The target is a protein-tyrosine-phosphatase from Gammaproteobacteria.

Target sequence: MPSGGHGGRVRNTVSRVFNHILVVCTGNICRSPMAEALLRARLGRRVRQVASAGTGALVGFPADPLAVEVAAEHGLDLSAHRARQVALPLLSSADLILTLDQSHSDWLNRHYPQLRGRVHKLLRWCGNADVQDPYQRPRAAFVQAFTDIEAGVEDWLQRL

Starting minibinder: MTEAERHEQIVREYFASHPLEELEITKLMYEDALADETLDPHYRETTERAFAAFLEVLERKRAA

Predicted complex (target, then binder):
């Protein structure tokens, strides 16, 4: 497999492997909106759709104000985000399901065991670590979550 | 304004303009979220308040 040695120019000889990526956390207002926006920005036309949802979503809520603020500092606009609950139609359309921590993976494996092969942690390539939940925590927790998300996204970009 | 009142206002403002069909689907999303006994209590508490406010919106739409 060619590495970065071809100058990072990926030839169009490899068809898009993924149509839809779904990012899953608990509330869908803190971690997964930031990860969704970052993946969409970094993948661009390499993916048809990136979306996010929650296992216990705050349905209809906007992204957490601190998530909006931290994402904006990195050029990402979360202002249109509204939290949604994970549901089978959304899961079934996803080629890849990325979870923010082990509890989300466990939840999906319990409720939708048929999808186990599509479910991977965002930090799979970073020691399979968890992105800590910043919900109701200070700004520093959101900065740390974004930093971890960014590392996971970068690793996935090299494998997608 | 209390945090609880803010959460209720978010729900009422966002869903007020949604058509009834979408509200019926949304009800199922709330029920699914709350059915999970492992849901973190902080998320559960907020979702329960939001759902109560949402049901008020849904009932008004059903009555219209």
């Amino acid at each position: 497999m060619p590495s970065g040695g071809h100058g990072g120019r990926v030839r169009n000889t490899v068809s898009r492997v993924f149509n839809h990526i779904l990012v899953v956390c608990t509330g869908n207002i803190c971690r997964s909106p930031m990860a969704e926006a970052l993946l969409r920005a970094r993948l661009g036309r390499r993916v048809r759709q990136v979306a996010s949802a929650g296992t216990g979503a705050l349905v209809g809520f906007p992204a957490d104000p601190l998530a909006v603020e931290v994402a904006a500092e990195h050029g990402l606009d979360l202002s249109a985000h509204r939290a949604r609950q994970v549901a089978l139609p959304l899961l079934s359309s996803a080629d890849l399901i990325l979870t923010l921590d082990q509890s989300h993976s466990d939840w999906l494996n319990r409720h939708y065991p048929q999808l186990r092969g599509r479910v991977h942690k965002l930090l799979r390539w970073c020691g399979n670590a968890d992105v800590q939940d910043p919900y109701q925590r200070p700004r520093a927790a959101f900065v740390q979550a974004f930093t971890d998300i960014e590392a996971g996204v970068e690793d996935w970009l090299q494998r997608l | 304004m209390t945090e609880a009142e803010r959460h209720e206002q978010i729900v009422r403002e966002y869903f007020a303009s949604h058509p009834l069909e979408e509200l019926e689907i949304t009800k199922l999303m709330y029920e699914d979220a709350l059915a999970d006994e492992t849901l973190d209590p902080h998320y559960r508490e907020t979702t329960e308040r939001a759902f109560a406010a949402f049901l008020e919106v849904l009932e008004r739409k059903r009555a219209a």

All the structures and binding outcomes here come from computation, and none has been measured.

## Variant 1: I10V/T26S/D36S

Q: In the binder, I10 rests against target F61 and P62, T26 grazes target V59, and D36 hydrogen-bonds to target W107. What does I10V/T26S/D36S do?

A: Predicted binding is much weaker, and the binder has no reliable placement. Each swap shortens a side chain and may cost a contact, but their effects can't be separated.

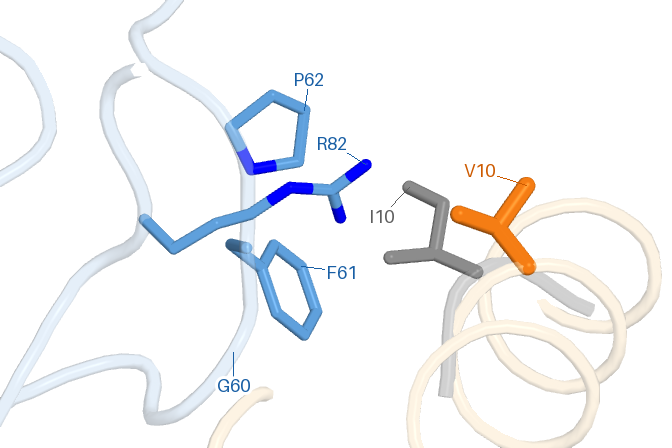
I10V near target G60, F61, P62 and R82, laid onto the earlier pose, with the old side chain gray, the new one orange and target residues blue. These views use one predicted model apiece and draw its polar contacts as dashes; a bond that most other predictions lack is treated as absent in the text.

## Variant 2: A33L

Q: A33, in the binder's second helix, only brushes target G56 and Q85. How does A33L fare?

A: Predicted binding is essentially unchanged, so the starting design stays. L33 reaches target T26 and G56, but the pose shifts. Binder Y14 trades target G60 and R82 for V59 and R84, binder I10 leaves target F61, and binder H7 gains a hydrogen bond to the target's V59 backbone. Gains and losses seem to cancel.

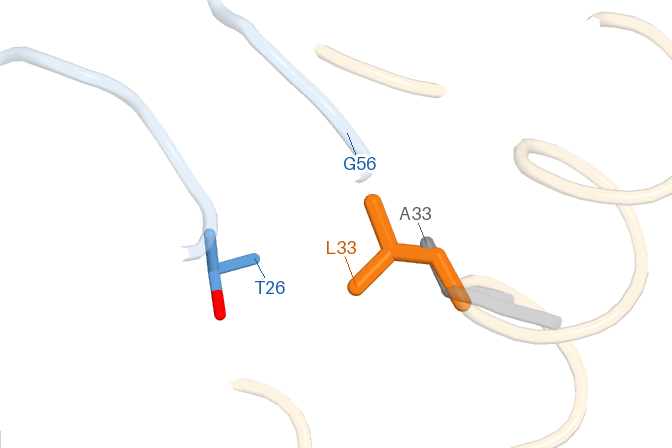
A33L beside target T26 and G56, with the old binder laid onto the new pose.

## Variant 3: D36G/Y43F/T47D

Q: Binder Y43, in the third helix, lies against target T26, G27, L58 and Y135 and hydrogen-bonds to D133. Binder T47 skims target G56, A57 and L58, while D36 bonds to target W107. What follows from D36G/Y43F/T47D?

A: The modelled interface deteriorates sharply, leaving no dependable pose. Two hydrogen-bonding groups disappear and a charge arrives beside a nonpolar patch, any of which could be responsible.

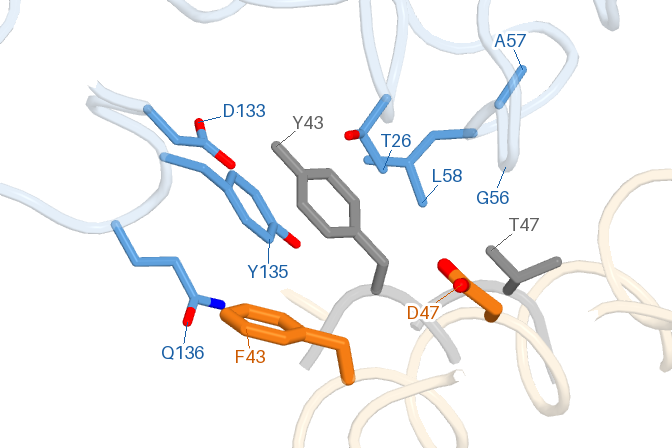
Y43F and T47D near target G56, L58, D133 and Y135, laid onto the earlier pose.

## Variant 4: L39E

Q: L39, in the loop between the binder's second and third helices, sits against target G56. What happens with L39E?

A: This swap alone is predicted to weaken binding greatly, and no trustworthy pose emerges. Glycine offers no side chain to pair with a charge, so glutamate probably pays for shedding water and gets little back.

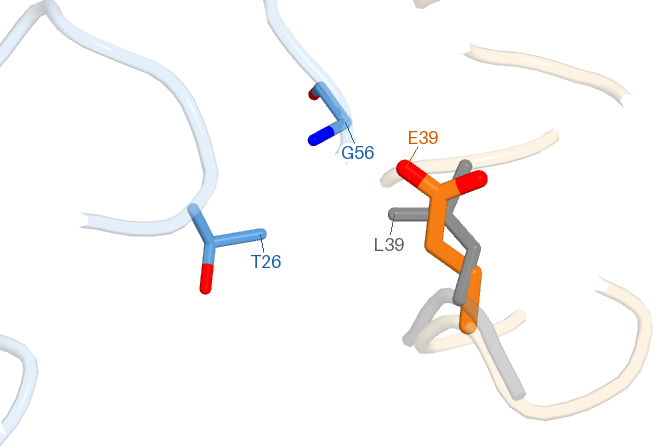
L39E near target T26 and G56, laid onto the earlier pose.

## Variant 5: M29E/A33V/Y43L

Q: Binder M29 leans on target Q85, A33 lightly meets target G56 and Q85, and Y43 bonds to target D133. What comes of M29E/A33V/Y43L?

A: Predicted binding is greatly reduced, and the binder sits differently. E29 grazes target V59 and G60, V33 meets Q85, and L43 ends up against Q85 and W107. Losing the tyrosine's contacts is a plausible cause, though this variant doesn't isolate it.

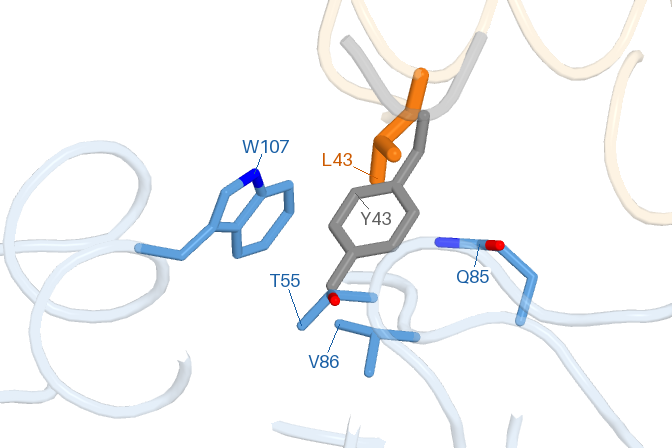
Y43L with target T55, Q85, V86 and W107, the old binder laid onto the new pose.

## Variant 6: M29S/D36Q/Y43H

Q: Binder M29, D36 and Y43 contact target Q85, W107 and the area around D133, respectively. What is the effect of M29S/D36Q/Y43H?

A: Predicted binding is far weaker, with no settled pose. Histidine keeps a ring but may be too short to reach target D133. The other two swaps could matter as well.

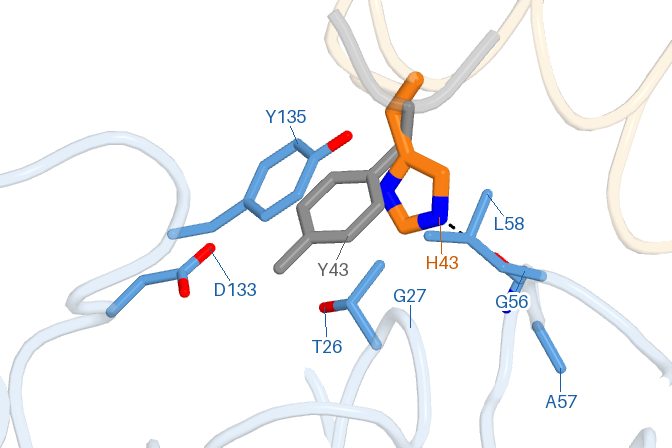
Y43H with target T26, G27, L58, D133 and Y135.

## Variant 7: Y43L

Q: Binder Y43 both nestles against target L58 and Y135 and bonds to D133. What does Y43L do by itself?

A: It is predicted to weaken binding severely, and the binder can't be placed with confidence. Leucine lacks both the flat ring and the hydroxyl, so being hydrophobic appears insufficient here. This swap could account for variant 5's result too.

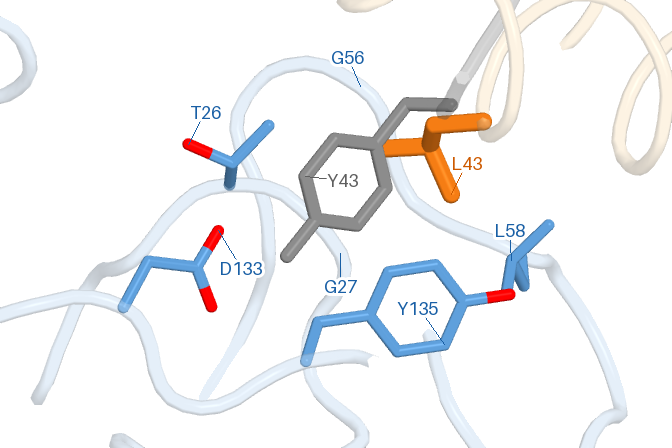
Y43L with target T26, G27, L58, D133 and Y135.

## Variant 8: M29E/D32T/A33V

Q: Binder M29 rests on target Q85, which D32 and A33 touch only lightly. How does M29E/D32T/A33V turn out?

A: The modelled interface deteriorates badly and takes a different pose. E29 skims target V59, A83 and R84, V33 meets Q85, and T32 holds no lasting contact. Adjacent β-branched residues might strain the helix, but the contacts don't identify a cause.

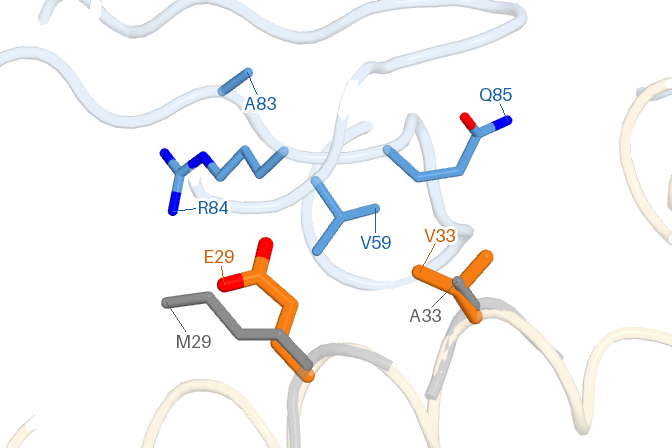
M29E and A33V near target V59, A83, R84 and Q85, with the old binder laid onto the new pose.

## Variant 9: A33V

Q: Binder A33 makes only glancing contact with target G56 and Q85. What does A33V do alone?

A: Predicted binding is much stronger, and this becomes the best design so far. V33 now sits snugly against both target residues. Valine seems to fill a small gap that alanine leaves open, whereas the longer leucine shifted the pose. The same swap appeared in variants 5 and 8, where its companions evidently outweighed it.

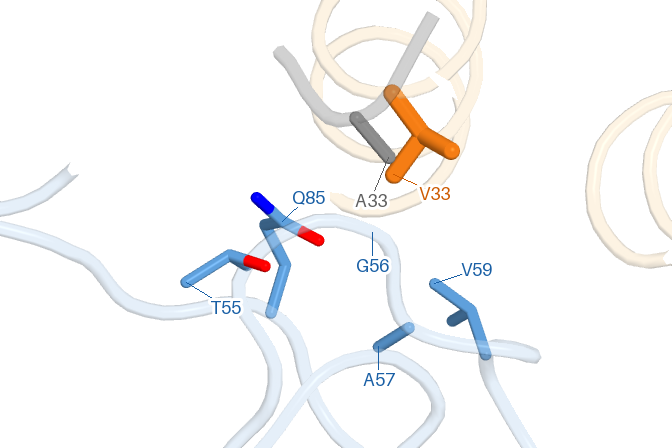
A33V with target T55, G56, A57, V59 and Q85.

## Variant 10: F15T

Q: F15, in the binder's first helix, covers target V59 and G60. With V33 carried forward, what does F15T do?

A: Predicted binding is sharply reduced. T15 makes no persistent contact, and neighboring Y14 loses target G60. Threonine is probably too short to reach this target loop, and the phenylalanine may also help position Y14.

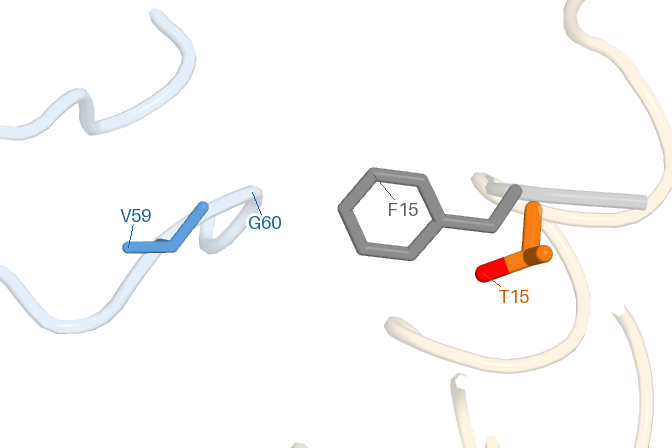
F15T beside target V59 and G60.

## Variant 11: V11A/F15I/Y30H

Q: Binder V11 touches target F61, F15 covers target V59 and G60, and Y30 lies against V59 and hydrogen-bonds to its backbone. What about V11A/F15I/Y30H?

A: The modelled interface deteriorates markedly. A11 meets target G60 and F61, but I15 only grazes V59, and H30 keeps that contact without the hydrogen bond. The first helix gains contacts with target P62 and P65, while binder V33, H42 and Y43 lose target Q85, Q136 and L58, respectively. The smaller side chains may let the binder tilt.

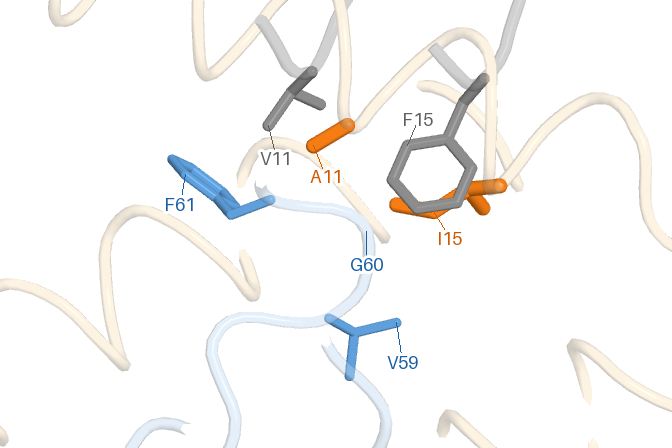
V11A and F15I with target V59, G60 and F61.

## Variant 12: L39F/Y43R/T47V

Q: In the best design so far, L39 brushes target T26 and G56, Y43 bonds to target D133, and T47 skims target A57 and L58. What does L39F/Y43R/T47V bring?

A: Predicted binding is far weaker. F39 rests on target G56, V47 stays peripheral, and R43 forms a salt bridge with D133 but loses G27. Binder H42 also leaves target Q136, and binder T46 loses its hydrogen bond to target Y135. The salt bridge apparently can't offset these losses, whichever swap causes them.

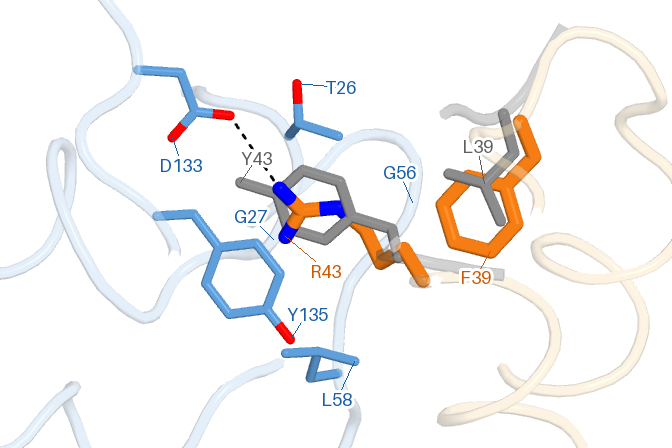
Y43R and L39F with target T26, G27, G56, L58, D133 and Y135.

## Variant 13: I10L/Y30E/V33L

Q: Binder I10 contacts target F61 and P62, Y30 bonds to the target's V59 backbone, and V33 fits against target G56 and Q85. Where does I10L/Y30E/V33L lead?

A: The combination is predicted to weaken binding greatly, and it yields no credible pose. Leucine at 33 likely forfeits valine's gain, given variant 2, and E30 would put a charge beside nonpolar target V59.

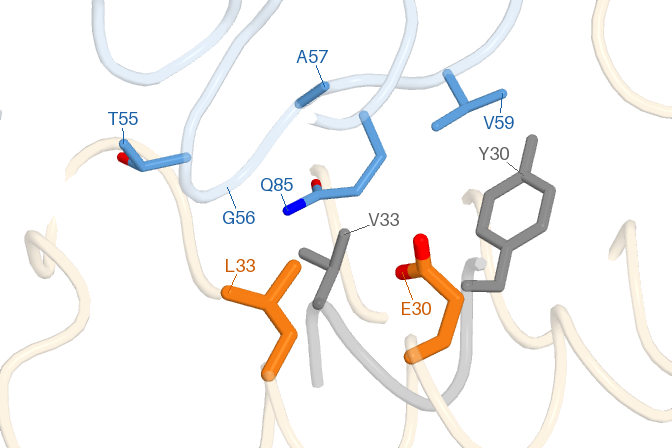
V33L and Y30E with target T55, G56, A57, V59 and Q85.

## Variant 14: I10L/F15V/V33T

Q: Binder I10 and F15 line the target's V59 to P62 stretch, and V33 meets target G56 and Q85. What is the result of I10L/F15V/V33T?

A: Predicted binding is reduced. L10 keeps target F61 and P62, but V15 has no stable contact and T33 retains only G56. Binder Y30 lets go of target V59, Y14 trades target R82 for V59, and R6 picks up target P65. Binder D40 also comes near the like-charged target D133. Lost packing at 15 and 33 may both contribute.

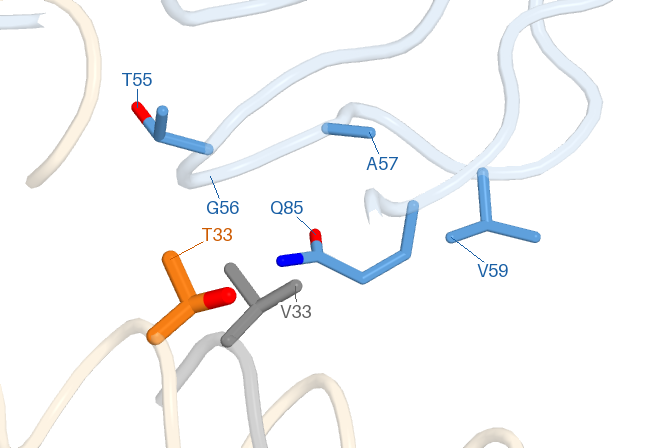
V33T with target T55, G56, A57, V59 and Q85.

## Variant 15: I10Y/Y30F/V33Q

Q: Binder I10 lies against target F61 and P62, Y30 bonds to target V59, and V33 contacts target G56 and Q85. How does I10Y/Y30F/V33Q compare?

A: Predicted binding is much weaker, and the pose is uncertain. F30 lacks the hydroxyl for the backbone bond, while Y10 and Q33 may crowd their sites. No single swap can be blamed.

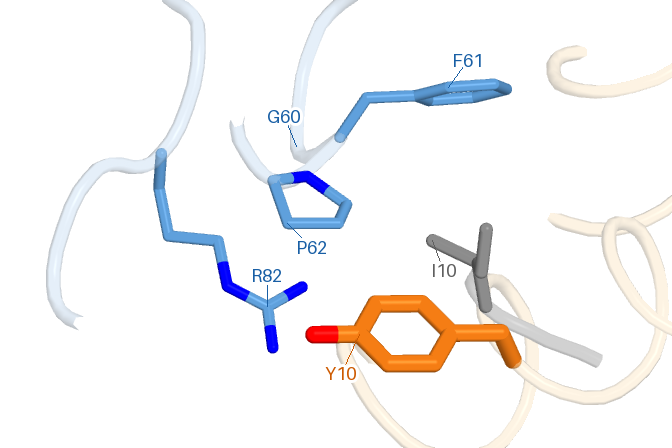
I10Y near target G60, F61, P62 and R82, laid onto the earlier pose.

## Variant 16: Y14E/M29Y/T46N

Q: Binder Y14 rests on target G60 and R82, and M29 on target Q85. Binder T46 touches target L58 and F61 and hydrogen-bonds to Y135. What does Y14E/M29Y/T46N do?

A: The modelled interface deteriorates steeply, with no convincing placement. Possible causes include the lost ring at 14, the added bulk at 29 and the loss of threonine's methyl group at 46.

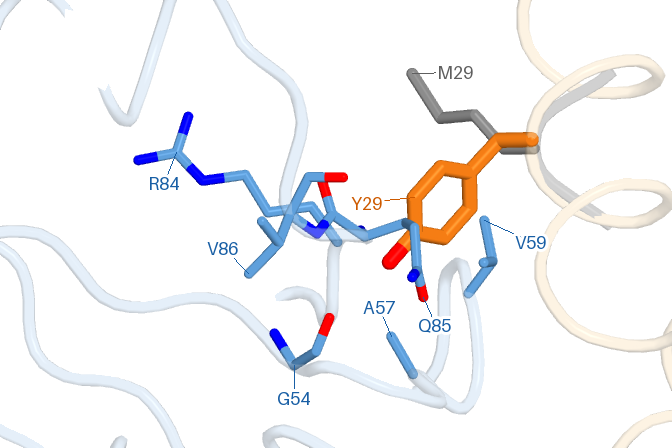
M29Y near target A57, V59, R84 and Q85, laid onto the earlier pose.

## Variant 17: H7Q/M29E/T47S

Q: Binder H7 contacts target F61, M29 leans on target Q85, and T47 grazes target A57 and L58. What happens with H7Q/M29E/T47S?

A: Predicted binding is improved, making this the best design so far. Q7 and S47 keep their predecessors' contacts. E29 lies against target V59 and Q85 and hydrogen-bonds to the Q85 backbone, while binder V33 gains target A57. The new bond is a plausible reason, though the swaps aren't tested separately. Since E29 and V33 coexist well here, D32T becomes the main suspect in variant 8.

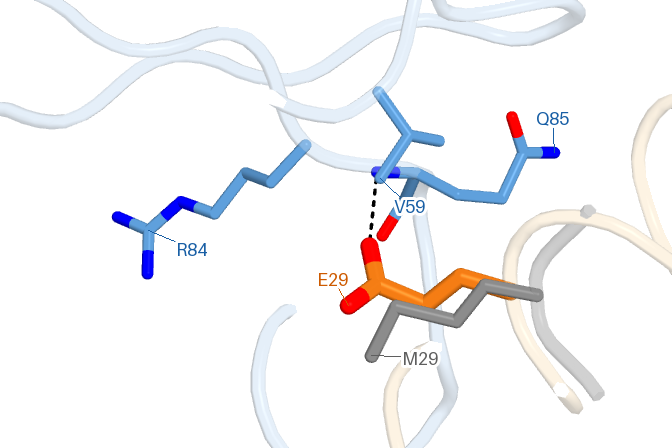
M29E with target V59, R84 and Q85.

## What the target wants

The best design overall is variant 17, which carries H7Q/M29E/A33V/T47S. Its modelled interface is confident, and its predicted binding is much stronger than the starting design's.

Final sequence: MTEAERQEQIVREYFASHPLEELEITKLEYEDVLADETLDPHYRETSERAFAAFLEVLERKRAA

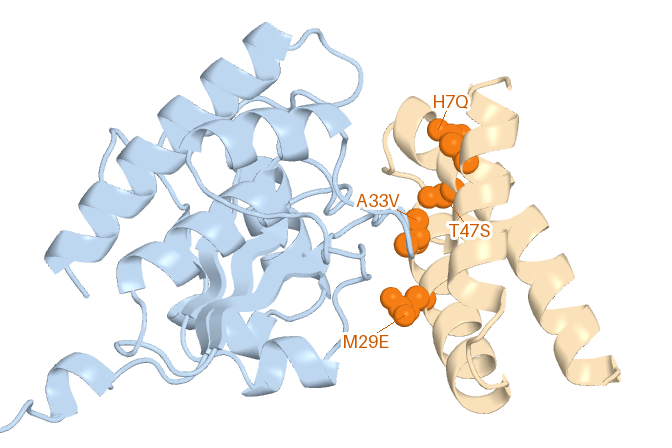
The final complex, with the target pale blue, the binder pale orange and side chains that differ from the start as orange spheres.

The predictions favor a binder that fits closely along the target's G56 to P62 loop. The clearest single-swap evidence supports a compact valine at binder position 33 against target G56 and Q85, a large phenylalanine at 15 over G60, and an uncharged leucine at 39 beside G56. It also supports tyrosine at 43, whose ring meets target L58 and Y135 and whose hydroxyl can reach D133.

With less certainty, because these positions changed only in groups, the predictions favor keeping the binder's hydrogen bonds from Y30 to the target's V59 backbone, D36 to W107, T46 to Y135 and E29 to the Q85 backbone. The same goes for binder I10, V11 and Y14 along target G60 to P62, and D32 beside target Q85.

They disfavor shrinking binder F15, replacing Y43, putting a negative charge at 39 or lengthening the side chain at 33 beyond valine.